# Mutating a nanobody against a Pseudoalteromonas glutaredoxin

A cysteine, the second in a Cys-Pro-Phe-Cys motif, sits in a helix at the site on our target, a glutaredoxin family protein from an unclassified Pseudoalteromonas. All structures and binding outcomes here come from calculation, and none from measurement.

Target sequence: MSNLESSLRVELFYKEYCPFCKMVVKYINHQELNVELRETSLVSEYNEELVKEGGKKQVPCLKIIQAGNKTKWLYESMDIITYLKKHAAKLKLVE

Starting nanobody: DVQLQASGGGSVQAGGSLRLSCVASQNIPRNTQMGWYRQVPGSQRERVALIVGLLTFYAGSVEGRFTISRDNAKNSIYLQMNNLKPEDSAVYYCRARAGRFYWGQGTQVTVSS

Folding the sequences together gives this model.
């Protein structure tokens, strides 16, 4: 296991018209967090991945990729925001 | 690499309006985060407005007065600034996030009372 601090990646699966998604996207942008945004209405592969790997066709959902390609799927907008707050230092964009 | 060119700054009396433009050097995907920031000498850049797809977000100090918009055919974003106040005076920068942050050159906005 290499550098754990440098290997945390997060991806948000979302839809533009979803109010709970807008709340999470607003938080990400205001805190300038390094979160890849995957809009599931435009790219069917994102929706398929969410259902098959995440287990639910529900957005917003945060895909959390840790060292060793360990993946967690976190549903519910408030749980996602809580997670992002806890890990903000690791996810802060610095450039 | 993305290059951004901001323009439209100038001098205006309080209560006036200005429209800033920011043109990207290449096609920018629709859900790329873009935005406007401003900076007064000696201070940090502050976020003014952001656009991500159809979603827009504003600083509280400009909400209701400023409007961010995007024209994908022209690879541009705009900032319509109405009812300008002296505290809006700053150098305005556009920014795009495309794997990393790309900044445009600043355009000066000066609002006199």
């Amino acid at each position: 296991m290499s550098n754990l601090e440098s290997s945390l990646r997060v991806e948000l699966f979302y839809k533009e018209y979803c109010p709970f998604c807008k709340m999470v996207v607003k938080y990400i942008n205001h805190q300038e967090l390094n979160v890849e945004l995957r809009e599931t209405s435009l790219v069917s592969e994102y929706n398929e991945e969410l259902v098959k790997e995440g287990g639910k066709k529900q957005v917003p959902c945060l895909k959390i990729i840790q060292a060793g390609n360990k993946t967690k799927w976190l549903y519910e907008s408030m749980d996602i925001i809580t997670y992002l707050k806890k890990h903000a230092a690791k996810l802060k964009l610095v450039e | 690499d993305v290059q951004l060119q901001a323009s439209g700054g100038g001098s205006v009396q309080a209560g006036g309006s200005l429209r800033l433009s920011c043109v990207a050097s290449q096609n920018i995907p629709r859900n790329t985060q873009m935005g406007w920031y401003r900076q007064v000498p000696g201070s940090q850049r502050e976020r003014v407005a952001l656009i991500v797809g159809l979603l827009t977000f504003y600083a509280g100090s400009v909400e209701g007065r400023f409007t961010i918009s995007r024209d994908n055919a022209k690879n541009s974003i705009y900032l319509q600034m109405n009812n300008l106040k002296p505290e809006d005076s700053a150098v305005y920068y556009c920014r795009a996030r495309a794997g990393r942050f790309y900044w445009g050159q600043g355009t000066q906005v000066t609002v006199s009372s």

Numbering is sequential along each chain, rather than by an antibody scheme. Each candidate mutates the incumbent, the best binder so far, and replaces it only by outperforming it.

## Aspartate in place of Phe57

Problem: Phe57, in the binder's CDR2 loop, rests on the target's helical Val25 and Lys26. What does a small acid do here?

Solution: Computed binding holds about level, and the incumbent stays. Asp57 leaves Val25 but still touches Lys26, now with a salt bridge, while binder Val52 gains contact with target Leu37. These additions plausibly offset the missing ring.

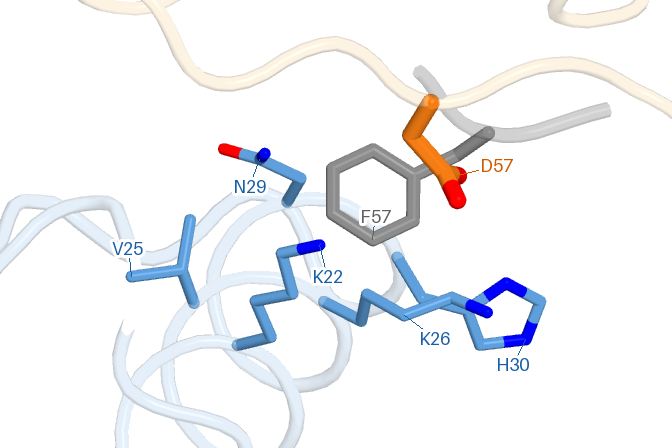
Aspartate (orange) in place of Phe57 (gray), with target residues including Val25 and Lys26 (blue). Dashes in these pictures mark polar contacts in a single prediction; the discussion ignores those that don't recur across predictions.

## Arginine in place of Leu55

Problem: Leu55, in CDR2, lies against the target's Lys22 and Val25. How does a positive charge fare?

Solution: The calculation disfavors it and yields no reliable pose. Arginine may be repelled by Lys22 and ill suited to the nonpolar Val25.

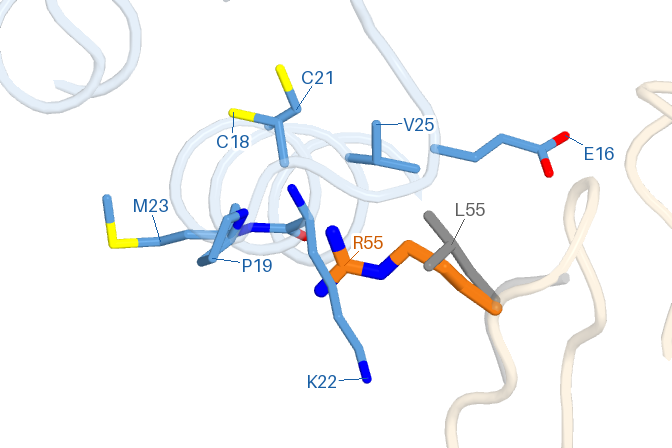
Arginine in place of Leu55, overlaid on the incumbent's pose near target Lys22 and Val25.

## Valine in place of Phe57

Problem: The binder's Phe57 spans target Val25 and Lys26. What about a smaller hydrophobic residue?

Solution: This is a predicted loss, with the docking uncertain. Valine probably lacks both the ring's reach and aspartate's compensating charge.

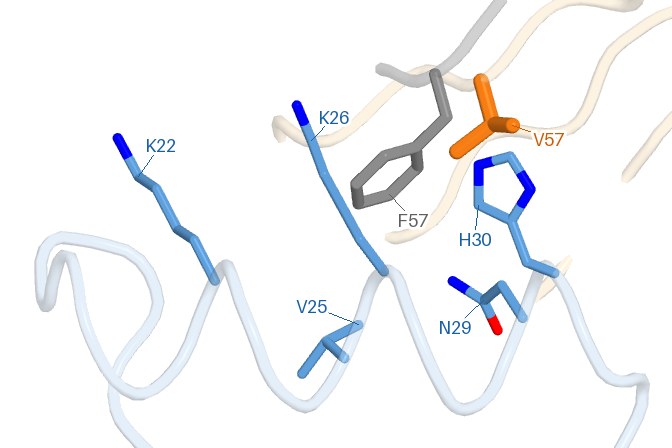
Valine in place of Phe57, near target Val25 and Lys26.

## Histidine in place of Leu54

Problem: Leu54, in CDR2, touches Glu16 and Tyr17 in a target loop. What does a polar ring change?

Solution: The prediction hardly moves, so leucine stays. His54 lies against Glu16 and makes a backbone hydrogen bond with it, perhaps balancing the lost Tyr17 contact.

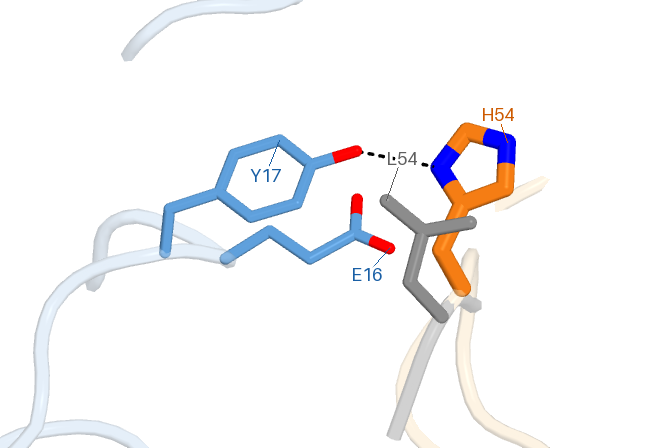
Histidine in place of Leu54, with target Glu16 and Tyr17.

## Alanine in place of Arg30

Problem: Arg30, in CDR1, forms a salt bridge with target Glu16. How much does that matter?

Solution: Computed binding is essentially unchanged, and the incumbent stands. Ala30 has no lasting partner, binder Leu54 loses target Tyr17, and binder Leu55 loses target Lys22. The bridge appears dispensable, possibly because water competes for both charges.

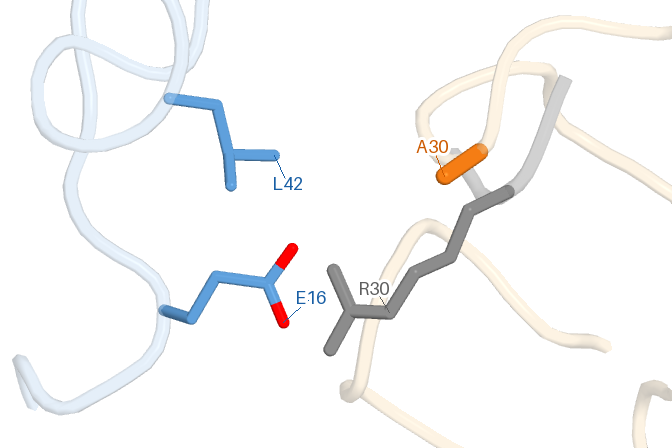
Alanine in place of Arg30, with target Glu16 and Leu42.

## Proline in place of Phe57

Problem: Binder Phe57 covers target Val25 and Lys26. How does a backbone-locking residue compare?

Solution: The mutation is expected to hurt, and no dependable placement emerges. Like valine, proline is short and uncharged, and it may also distort CDR2.

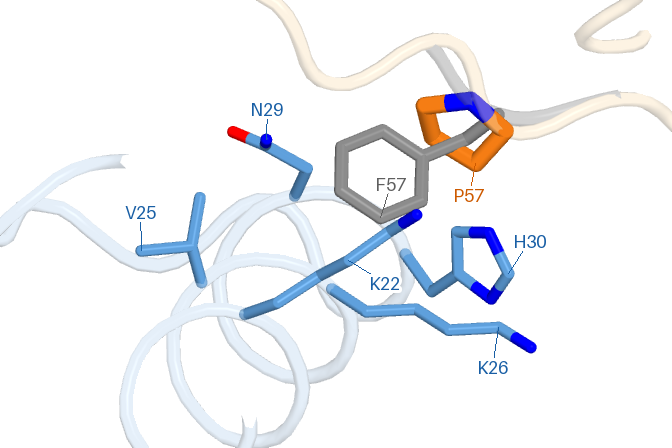
Proline in place of Phe57, overlaid on the incumbent's pose near target Val25 and Lys26.

## Tryptophan in place of Phe101

Problem: Phe101, in CDR3, sits against Leu93 and Glu95 in the target's tail. What does a larger ring do?

Solution: The calculation shows no clear preference, so phenylalanine remains. Trp101 keeps both contacts and reaches target Glu32, but binder Arg47 loses its salt bridge to that glutamate. The two effects may cancel.

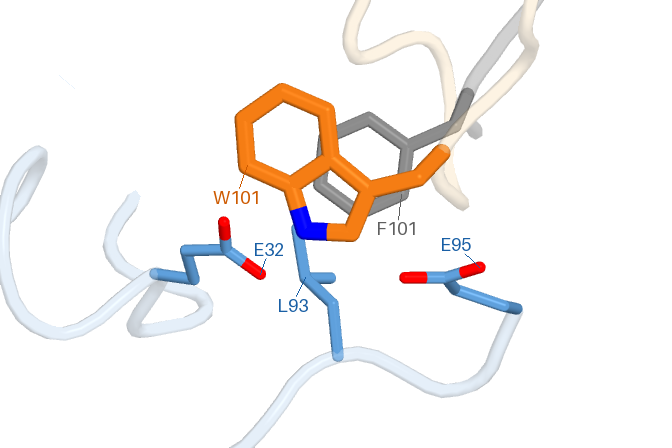
Tryptophan in place of Phe101, with target Glu32, Leu93 and Glu95.

## Proline in place of Leu55

Problem: Binder Leu55 leans on target Lys22 and Val25. What happens with proline?

Solution: Computed binding goes down, leaving the pose in doubt. Proline likely falls short of the helix and restricts the loop's shape.

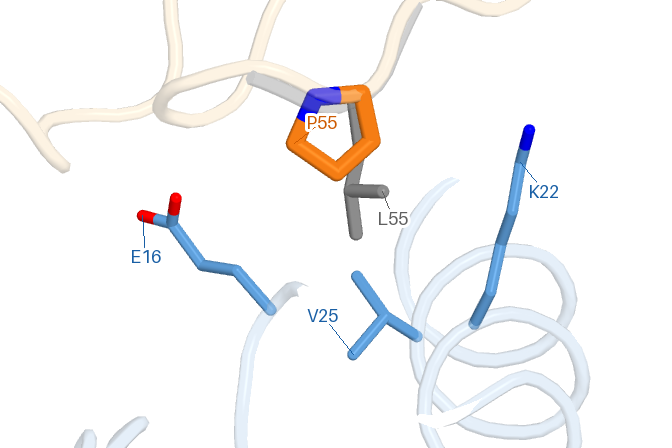
Proline in place of Leu55, overlaid on the incumbent's pose near target Glu16, Lys22 and Val25.

## Proline in place of Thr56

Problem: Thr56, in CDR2, has no steady contact with the target. What does proline do at such a position?

Solution: By the model, this candidate is less likely to bind, and its position is unresolved. Lost contacts cannot explain that. Proline removes a backbone NH and may misalign the binder's neighboring Leu55 and Phe57.

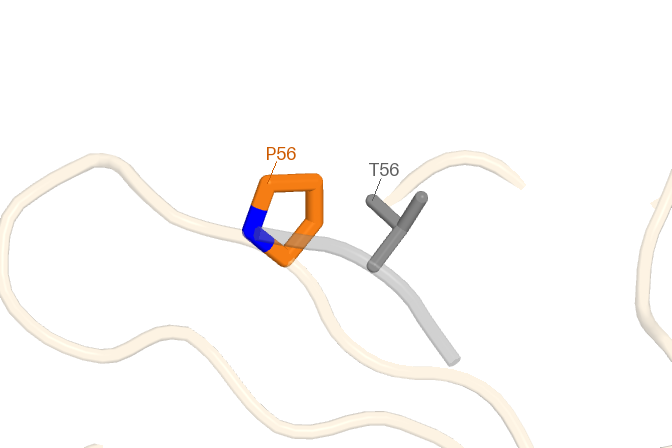
Proline in place of Thr56, with no target residue close enough to draw.

## Valine in place of Leu55

Problem: Binder Leu55 meets target Lys22 and Val25. Does one carbon fewer make a difference?

Solution: The result is a predicted loss, without a trustworthy pose. Valine is hydrophobic but shorter and branched beside the backbone, suggesting that reach and shape matter here.

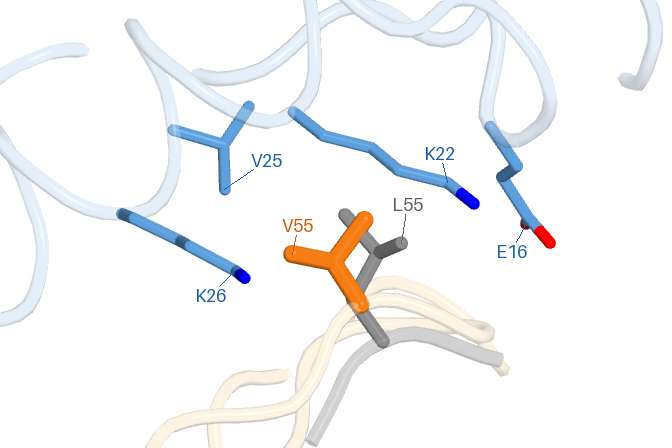
Valine in place of Leu55, near target Glu16, Lys22, Val25 and Lys26.

## Tryptophan in place of Leu54, valine in place of Phe57

Problem: Binder Leu54 touches target Glu16 and Tyr17, and binder Phe57 touches target Val25 and Lys26. What if one grows while the other shrinks?

Solution: The pair is disfavored by the calculation, with no settled docking. Val57 alone is already a predicted loss, so we learn only that tryptophan does not rescue it.

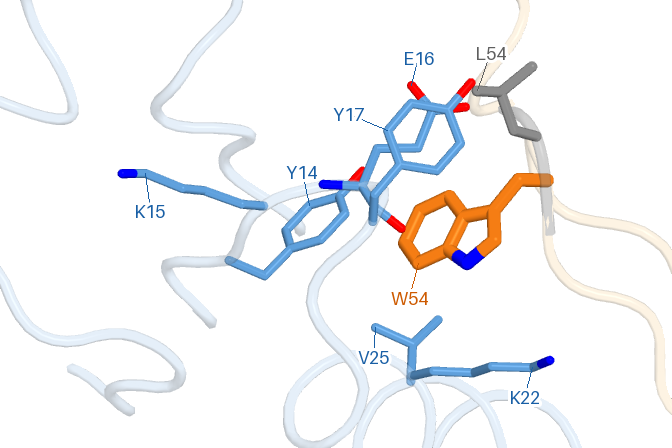
Tryptophan in place of Leu54, near target Glu16 and Tyr17.

## Glycine in place of Leu54, serine in place of Phe57

Problem: These CDR2 residues contact the target's Glu16–Tyr17 loop and Val25–Lys26 patch, respectively. What if both shrink?

Solution: Computed binding drops, and the model cannot place the binder with confidence. Both mutations remove nonpolar surface, a plausible cause, but their effects cannot be separated.

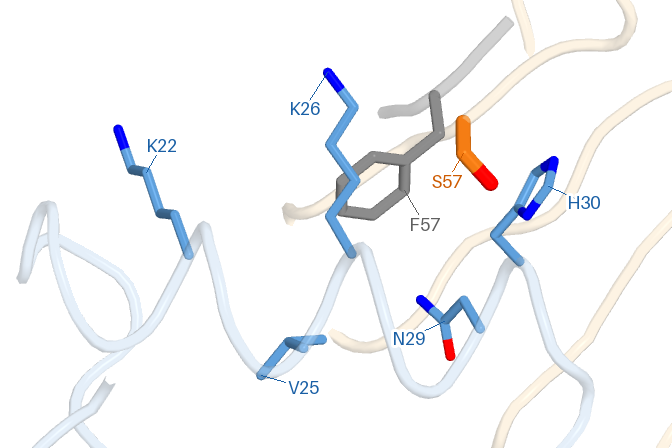
Serine in place of Phe57, near target Val25 and Lys26.

## Lysine in place of Arg100

Problem: Arg100, in CDR3, only grazes target Glu95. Does the type of positive group matter?

Solution: The prediction is much the same, and arginine stays. Lys100 makes no persistent contact, so this position seems peripheral.

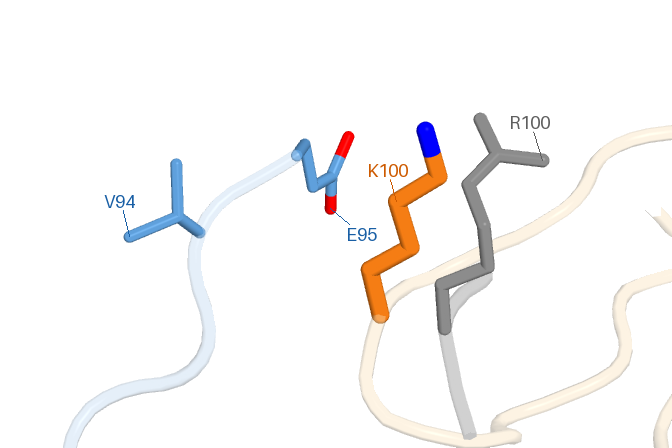
Lysine in place of Arg100, with target Val94 and Glu95.

## Lysine in place of Val52

Problem: Val52, in CDR2, brushes the target's Tyr14, Asn29 and Leu37. How does a long, charged side chain fare?

Solution: It is expected to hurt, and no convincing pose results. None of those neighbors is acidic, so lysine may crowd them without finding a charge partner.

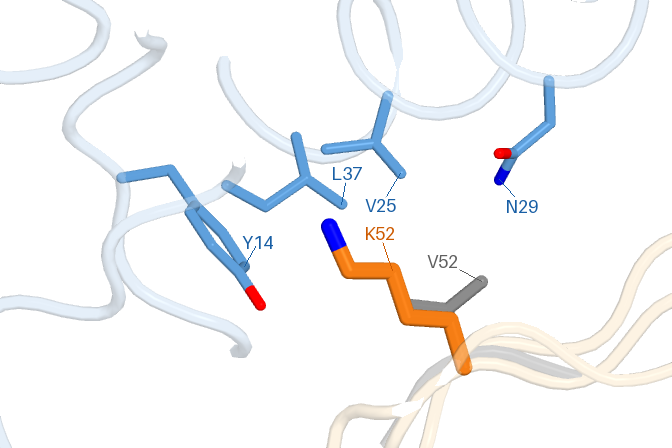
Lysine in place of Val52, overlaid on the incumbent's pose near target Tyr14, Val25, Asn29 and Leu37.

## Proline in place of both Gln33 and Phe101

Problem: Gln33, in CDR1, lies against target Asn29 and hydrogen-bonds to it. Binder Phe101 rests on target Leu93 and Glu95. What do two prolines do?

Solution: They bring a large predicted gain, and this candidate becomes the incumbent. Pro33 only skims target Asn29 and Leu37, and Pro101 skims target Val94, so the contacts do not explain it. A stiffer backbone or a closer overall fit might, but this comparison credits neither mutation alone.

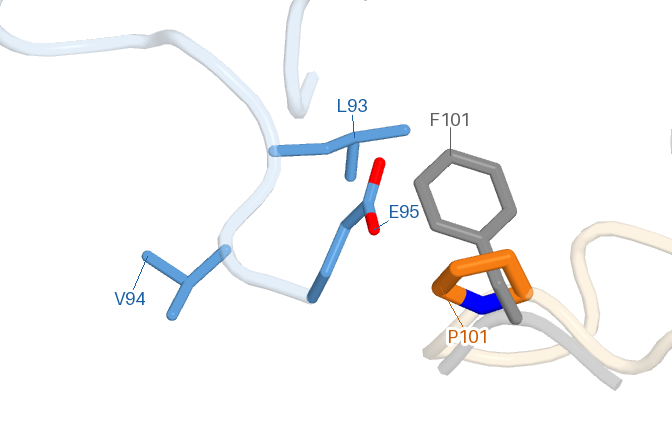
Proline in place of Phe101, with target Leu93, Val94 and Glu95.

## Methionine in place of Leu55

Problem: In the new incumbent, Leu55 contacts target Glu16, Lys22 and Val25. What does an unbranched side chain do?

Solution: Computed binding goes up, and methionine is carried forward with both prolines. Met55 keeps those contacts and adds target Tyr14 and Cys21. It probably reaches deeper between strand and helix, combining length that valine and proline lack with freedom from arginine's charge.

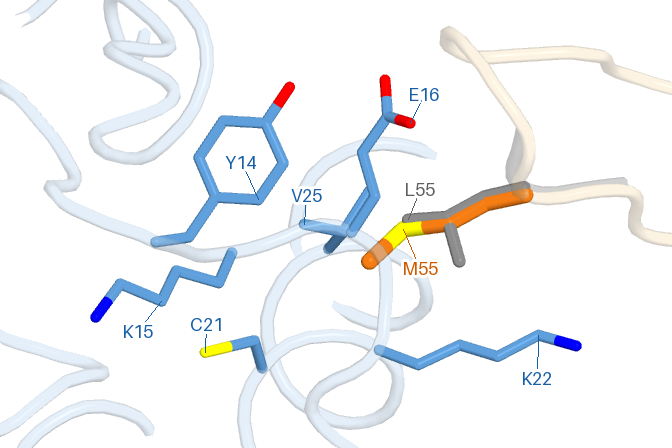
Methionine in place of Leu55, with target Tyr14, Glu16, Cys21, Lys22 and Val25.

## Phenylalanine in place of Pro101

Problem: In this incumbent, Pro101 rests on target Glu95. What does restoring the original ring do?

Solution: The calculation favors it, and the mutation is kept. Phe101 contacts target Glu32, Leu93, Val94 and Glu95, while binder Arg97 gains packing with target Asn29 and a salt bridge to Glu32. The ring likely covers the tail better. This also points to Pro33 as the source of the earlier predicted gain, though it is never tested alone.

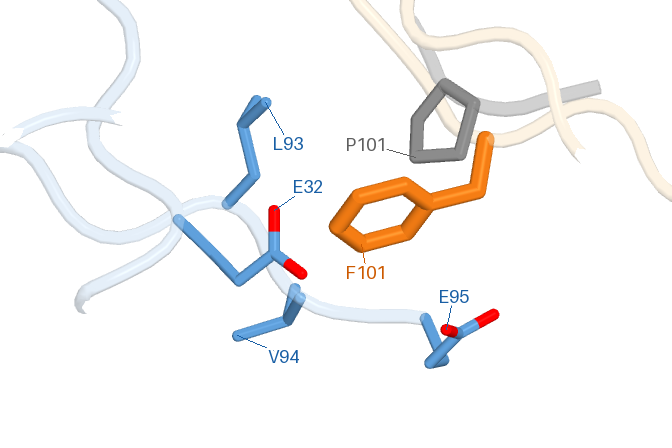
Phenylalanine in place of Pro101, with target Glu32, Leu93, Val94 and Glu95.

## What this target wants from a binder

The best design overall has proline in place of Gln33 and methionine in place of Leu55. Its modelled interface is confident, and it is predicted to bind far better than the starting nanobody.

Final nanobody: DVQLQASGGGSVQAGGSLRLSCVASQNIPRNTPMGWYRQVPGSQRERVALIVGLMTFYAGSVEGRFTISRDNAKNSIYLQMNNLKPEDSAVYYCRARAGRFYWGQGTQVTVSS

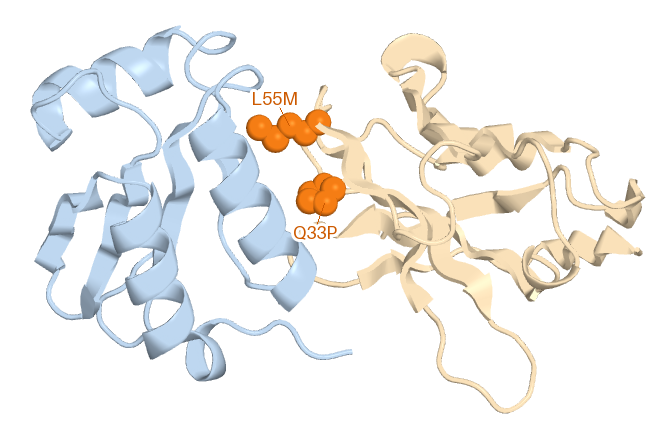
The final complex, target pale blue and binder pale orange, with the mutated Pro33 and Met55 as orange spheres.

The predictions favor a long, flexible, nonpolar side chain at binder position 55, reaching the target's Tyr14, Cys21 and Val25. They favor phenylalanine at 101 against the target's tail, and apparently proline at 33 against target Asn29. Position 57 suits an aromatic ring over the target helix, or an acid that pairs with its Lys26.

Around these, binder Arg47, Arg95 and Arg97 form modelled salt bridges with target Glu32, although none is tested by mutation. In the starting design, positions 30, 54 and 100 tolerate alanine, histidine and lysine, respectively.

What the predictions disfavor lies in CDR2. They argue against a positive charge at 52 or 55, valine at 55 or 57, and proline anywhere from 55 to 57.